Q: The target is neuronal growth regulator 1: MQVHLTVQVPPKIYDISSDMTINEGTNVTLTCLATGKPEPSISWRHISPSAKPFENGQYLDIYGITRDQAGEYECSAENDVSFPDVKKVKIVVNCSSMANKEL

The starting nanobody, numbered sequentially along its chain, is: QVQLQESGGGLVQAGGSLRLSCAASGYTDSIMMMGWYRQAPGKEREFVAAIYDDGRTNYADSVKGRFTISRDNAKNTVYLQMNSLKPEDTAVYYCAARGYDRGNEDYWGQGTQVTVSS

A model of the two together, with the target as the first chain:
Amino acid sequence: MQVHLTVQVPPKIYDISSDMTINEGTNVTLTCLATGKPEPSISWRHISPSAKPFENGQYLDIYGITRDQAGEYECSAENDVSFPDVKKVKIVVNCSSMANKEL
Amino acid sequence: QVQLQESGGGLVQAGGSLRLSCAASGYTDSIMMMGWYRQAPGKEREFVAAIYDDGRTNYADSVKGRFTISRDNAKNTVYLQMNSLKPEDTAVYYCAARGYDRGNEDYWGQGTQVTVSS
């Protein structure tokens, strides 16, 4: 009797940062953890017209968050066994007074 | 609701090429990614390739370097270019799509047969 076929498990995100409302200038870390076999690769992207390229890793650090960085962030967990598992986090950024504001 | 229509399957000799198409209709703005699975007789359905709405791609190891997934955003259509085909690629190929968040429901096409003869 031949034993064959490596067990493969689709990616599943089991822990992700909650939606949040924060003040402009705050440092933020988003967390995304997944299971799967092979171990999934984790990446983040900002869903916005002004979005920067996505970041790889379980943690996305945003230092001194600005209003342009508000919005939805997407975590993808990938291991090429199936479609990636994907979940979103929404960040609302509170801004100070708008009078005489300079970016 | 999303509907998927596959085309392009057929019979091809080993070493040959074939291009599959999948057109999406309905609430296509809700589609985060589209891709292909395949199922050979007596085997479980297996992942082949996926493409995100931003153009990133993933491939199963068994097809890397031979298959290319691409998309035409204007037509809400994805393509699977299959080169250097082998008899082991013989299967029903299913188009699939996954929507955004909150129930990551997959949409499936009806499948198109690809047969690779030696």

A: All structures and binding changes here are a computer model's predictions, not measurements.

Q: The first step is R56E + R98Y. In the binder's CDR2, R56 forms a salt bridge with the target's E78 and lies near its R45. In CDR3, R98 rests on target F83 and hydrogen-bonds to the backbone of P84. True or false: predicted binding changes very little from the parent, the best design so far.

A: False; it deteriorates sharply, with no reliable pose. Glutamate may repel the target's E78, and tyrosine may not reproduce arginine's backbone bond. The starting design remains the parent.

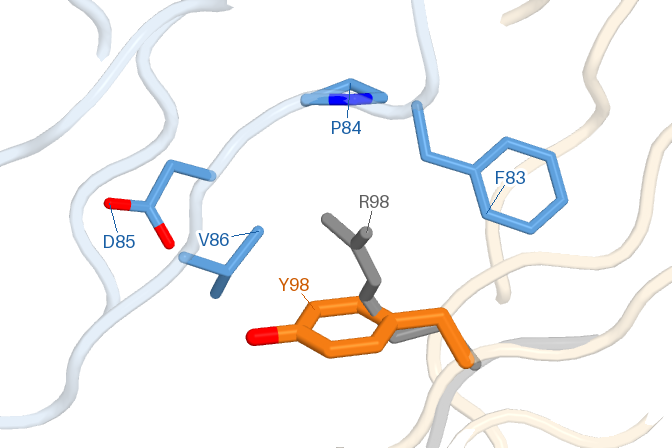
R98Y overlaid on the parent's pose near target F83, P84 and D85, with the old side chain gray, the new one orange and target residues blue. Throughout, dashed lines are the polar contacts of just the one model drawn; the discussion ignores those that don't recur across predictions.

Q: Next is A50P + A96L, in CDR2 and CDR3. Both alanines touch the target's F83. I need a binder at least as good as the parent. Is this one predicted to clear that bar?

A: No, it falls far short, and the model cannot place it confidently. Small side chains probably leave room for the F83 ring. Leucine could crowd it, and proline could distort the binder's strand.

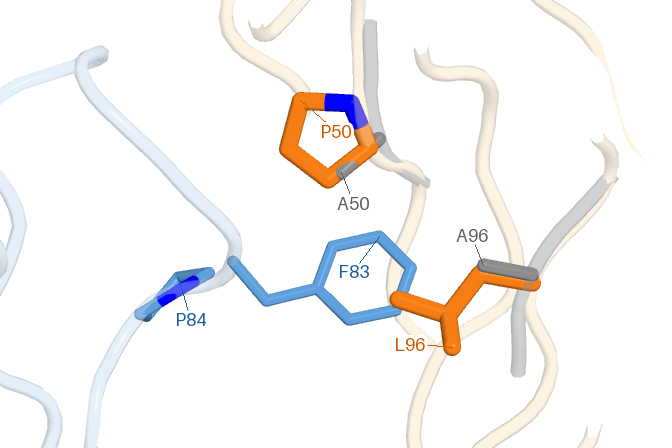
A50P + A96L overlaid on the parent's pose beside target F83 and P84.

Q: In D53E + R98L, the binder's D53 only grazes target R45, while R98 holds target F83 and P84. Which way does predicted affinity move?

A: Steeply downward, leaving no dependable pose. Leucine is greasy enough for a ring contact, but its side chain cannot hydrogen-bond to the target's backbone. That may matter, though D53E could contribute.

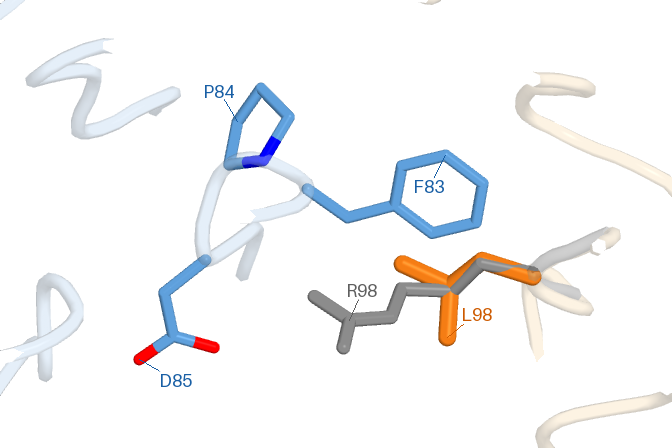
R98L overlaid on the parent's pose near target F83, P84 and D85.

Q: Consider Y52F + R56Y, both in CDR2. Y52 lies against the target's E78 and P84 and hydrogen-bonds to E78, which is also R56's salt-bridge partner. True or false: modelled binding stays about the same.

A: False; it is much weaker, and the pose is uncertain. One replacement removes a hydroxyl and the other a positive charge, so the target's E78 plausibly loses two partners at once.

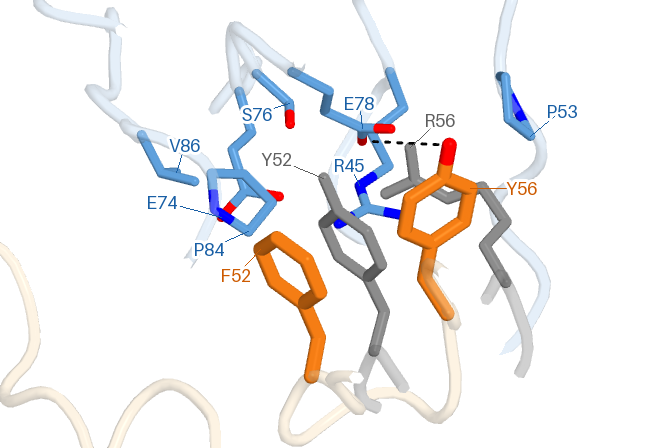
Y52F + R56Y near target R45, S76, E78 and P84.

Q: With D53W + Y59R, two CDR2 residues change: D53 brushes the target's R45, and Y59 its D80. Is this variant expected at least to match the parent?

A: No, it falls short. Both new residues remain marginal, so the arginine gains no salt bridge with D80. The binder's N58 also loses its hydrogen bond to target E78, which may account for the decline.

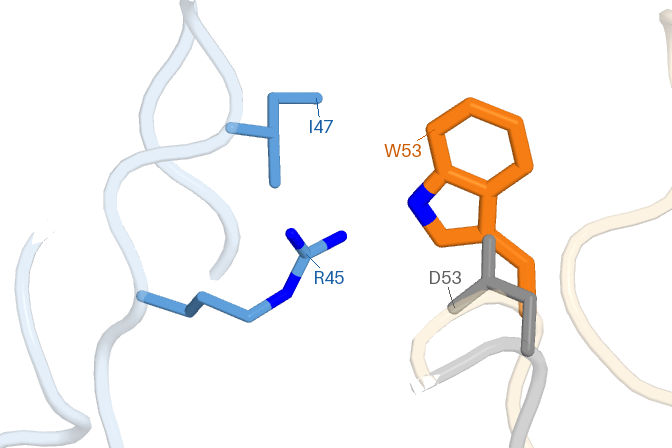
D53W near target R45 and I47.

Q: What about Y59N + A97F? The binder's Y59 hardly reaches target D80, and A97, in CDR3, hardly reaches F83. Where does computed affinity go?

A: Downward. Both new side chains make equally faint contact, so the contacts don't explain the loss.

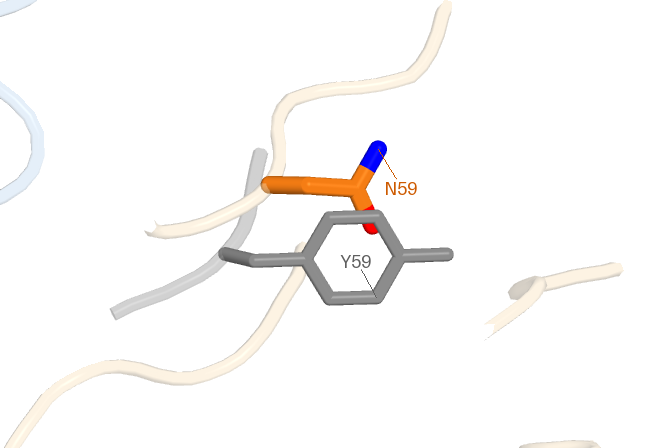
Y59N, with no target residue close enough to be drawn.

Q: Then comes N58G + R98I. In CDR2, N58 hydrogen-bonds to the target's E78 and D80, while R98 meets its F83 and P84. True or false: this makes little difference to predicted binding.

A: False; it drops heavily, and no trustworthy pose emerges. Neither glycine nor isoleucine can make those side-chain hydrogen bonds. Every R98 replacement so far has fared badly, although always alongside another change.

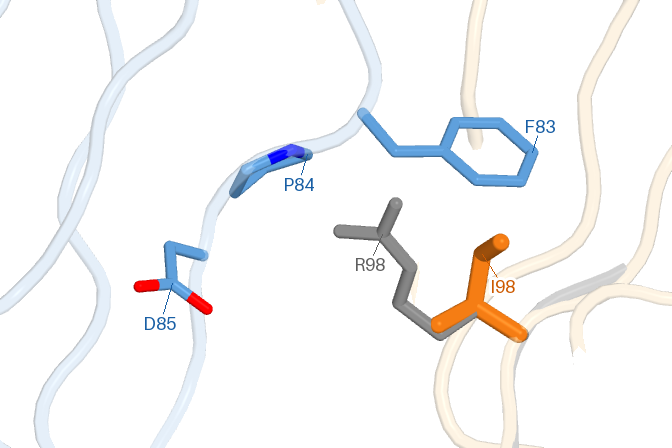
R98I overlaid on the parent's pose near target F83, P84 and D85.

Q: Take Y59F + N104K. The binder's Y59 skims target D80, and N104, in CDR3, hydrogen-bonds to target D85. Does the model rate this at least as highly as the parent?

A: No, far lower, with no convincing pose. Lysine beside an aspartate sounds attractive, but its longer reach may not suit the geometry. The cause remains unclear.

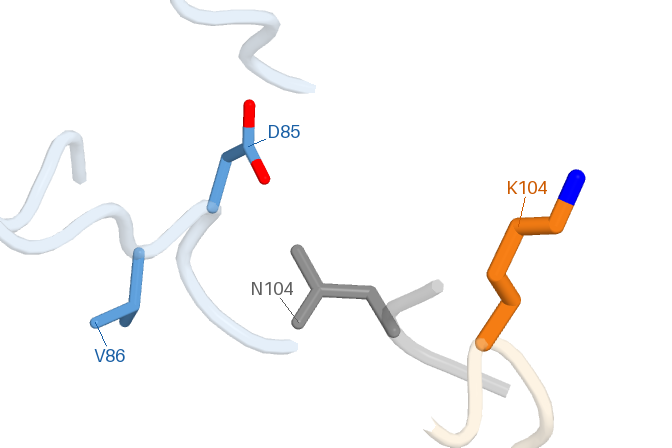
N104K near target D85 and V86.

Q: In A50V + N58S, A50 sits against the target's F83, and N58 bonds to its E78 and D80. In which direction does expected affinity shift?

A: Far downward, and the placement is unreliable. Branched valine may crowd F83, while serine may be too short to span both acids.

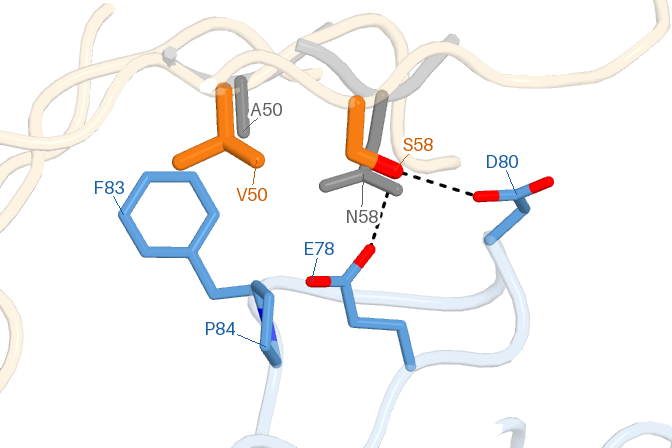
A50V + N58S near target E78, D80, F83 and P84.

Q: R56G + N58S changes two binder residues that engage the target's E78, with N58 also reaching D80. True or false: predicted binding is nearly unchanged.

A: False; it weakens greatly, without a credible pose. Glycine gives up the salt bridge and serine shortens a hydrogen-bond donor, probably leaving this acidic patch poorly matched.

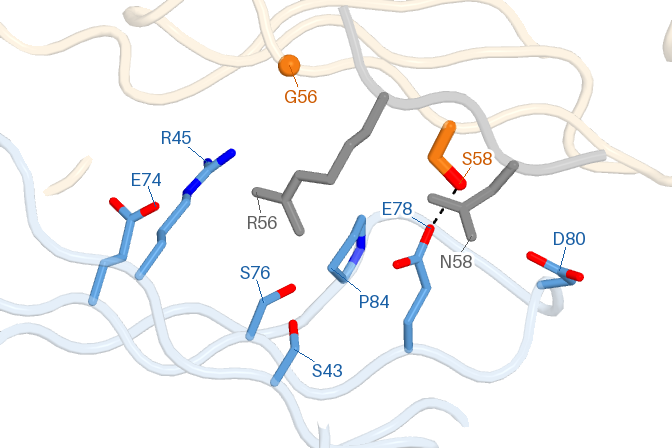
R56G + N58S near target R45, E78 and D80.

Q: Now M32V + R56F. In CDR1, M32 leans on the target's V86, while R56 pairs with its E78. If I need the parent's predicted binding or better, will this do?

A: No, it misses widely, and the model settles on no firm pose. Valine may not reach V86, and phenylalanine offers E78 no charge. Losing a positive partner for E78 could underlie all the R56 results, though none isolates it.

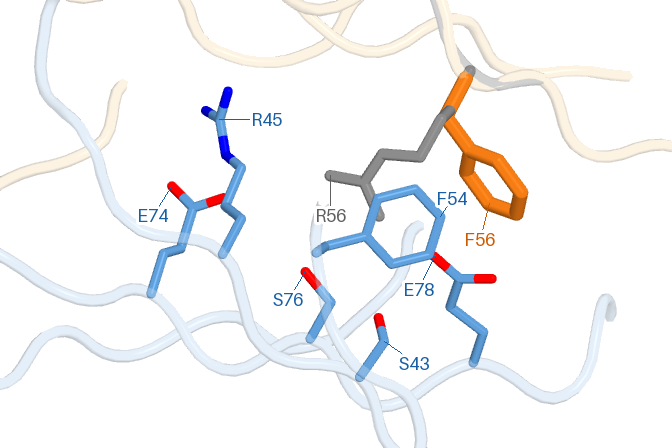
R56F overlaid on the parent's pose near target R45, F54, E74 and E78.

Q: Next is M32L + D106N. The binder's M32 contacts target V86, and D106, in CDR3, just grazes F83. Which way does modelled affinity go?

A: Upward, and this becomes the parent. L32 keeps the V86 contact, N106 now nestles against F83, and the binder's Y100 gains a hydrogen bond to target R45. A neutral amide may suit the ring better than a charged acid, and leucine stays hydrophobic with less flexibility. Either replacement could be responsible.

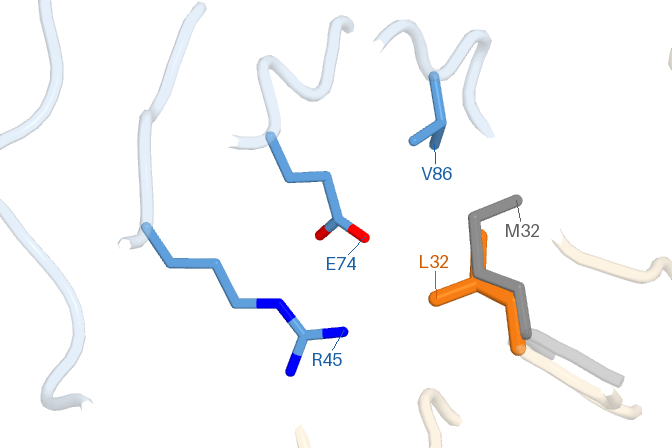
M32L near target R45, E74 and V86.

Q: On that parent comes Y59L + Y100R. Y59 is barely in contact with target D80, while Y100, in CDR3, bonds to target R45 and lies against K88. True or false: predicted binding changes very little.

A: True, so the parent stays. L59 remains peripheral. R100 forms a salt bridge with the target's E74 but sits near its positive R45. Meanwhile, the binder's R56 loses a salt bridge it makes with E74 in this parent and gains a hydrogen bond to target S43. The gains and losses may cancel.

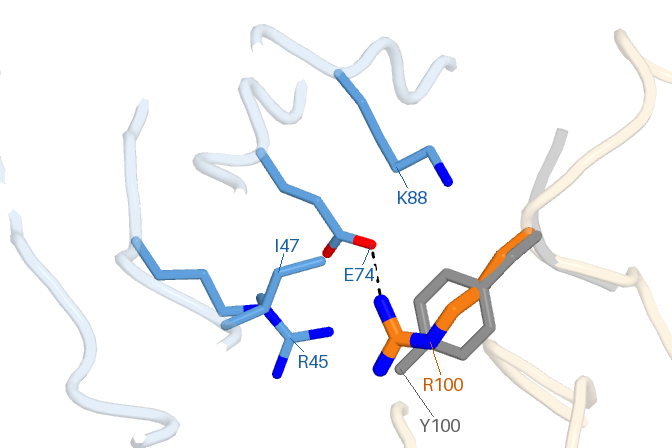
Y100R near target R45, I47, E74 and K88.

Q: In L32F + Y100M, L32 rests on the target's V86, and Y100 touches its R45 and K88. Is the variant predicted to hold the parent's level?

A: No, it lands far below, with its pose in doubt. Phenylalanine may be too bulky beside V86, and methionine offers neither tyrosine's hydroxyl nor arginine's charge to this polar patch.

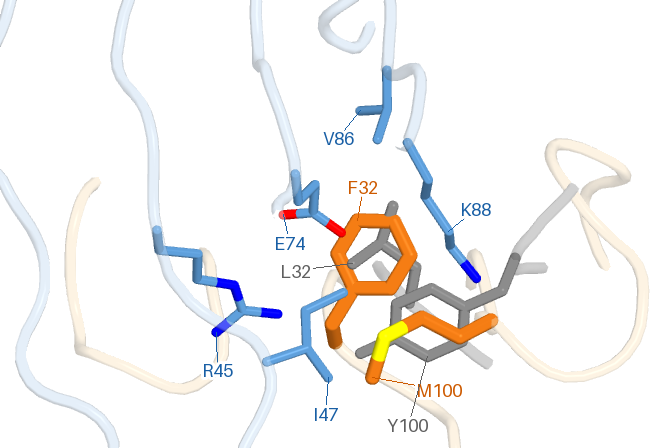
L32F + Y100M near target R45, E74, V86 and K88.

Q: What of L32M + Y52L? The binder's L32 touches target V86. In this parent, Y52 lies against target S76, E78 and P84, hydrogen-bonding to the first two. How does computed affinity respond?

A: It falls. M32 still touches V86, but L52 keeps only P84, and a new contact between binder R56 and target F54 apparently cannot compensate. Losing the tyrosine's hydroxyl is a likely cost, as with Y52F, though undoing M32L may also count.

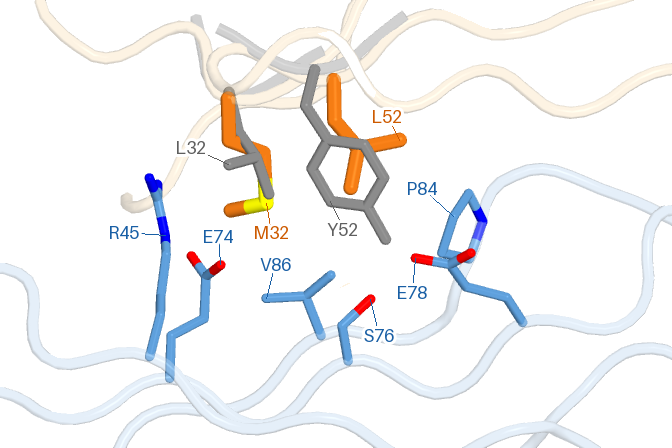
L32M + Y52L near target S76, E78, P84 and V86.

Q: Consider D54S + Y100R. In CDR2, D54 forms a salt bridge with the target's R45, while Y100 bonds to R45 and touches K88. True or false: modelled binding hardly moves.

A: False; it improves, and both replacements are kept. S54 only brushes target R45 and F54. R100 lies along target E74 and forms a salt bridge with it, though still near R45. The binder's Y52 and R56 both gain contact with F54, and R56 sheds its E74 bridge and its unfavorable closeness to R45.

Since Y100R with Y59L brings no gain, serine may help by letting CDR2 settle against F54, but no variant tests D54S alone.

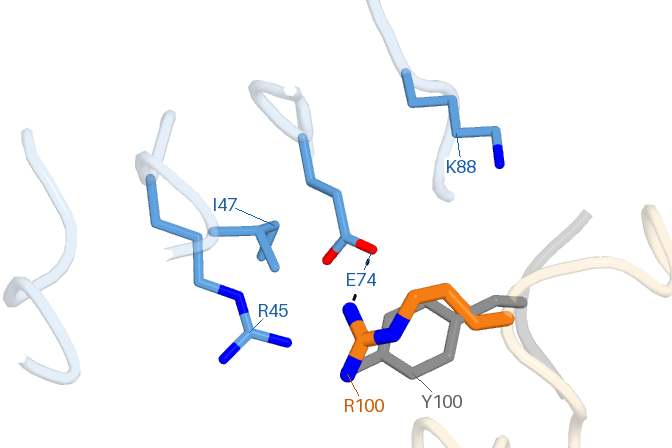
Y100R near target R45, I47, E74 and K88.

Q: Which design is best overall?

A: The one carrying M32L + D54S + Y100R + D106N, which has a confident interface and is predicted to bind far better than the start: QVQLQESGGGLVQAGGSLRLSCAASGYTDSILMMGWYRQAPGKEREFVAAIYDSGRTNYADSVKGRFTISRDNAKNTVYLQMNSLKPEDTAVYYCAARGRDRGNENYWGQGTQVTVSS

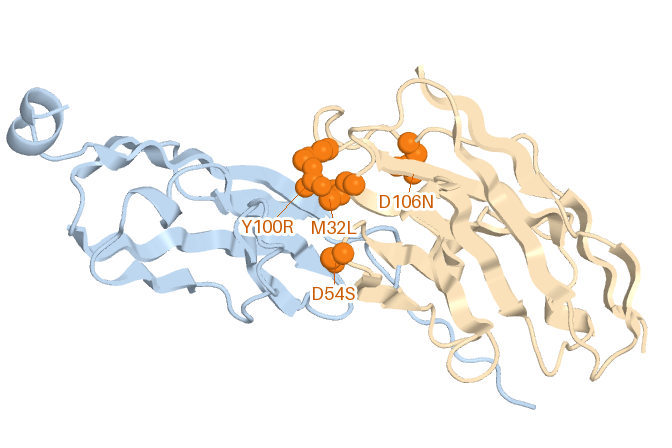
The final complex, with the target pale blue, the binder pale orange and side chains that differ from the start as orange spheres.

Q: What does this target want from a binder?

A: The predictions favor a snug pocket around the target's F83, lined by the binder's M33, Y37, F47, R98 and N106, with small alanines at 50 and 96. Y37 and R98 also hydrogen-bond to the target's backbone. Beside target V86, they favor a medium-sized hydrophobic residue such as L32.

The target's acids call for donors and positive charges: binder Y52, R56 and N58 at E78, K64 at D80, and R100 at E74. In the best design, the binder's D53 and D101 pair with target R45 and K88, while position 54 can be small and neutral.

Because the replacements come in pairs, individual rules remain inferences. Still, the predictions argue against crowding F83, replacing the binder's R98, stripping E78 of its partners, or putting valine or phenylalanine at binder position 32. Nothing suggests a gain from changing the peripheral Y59.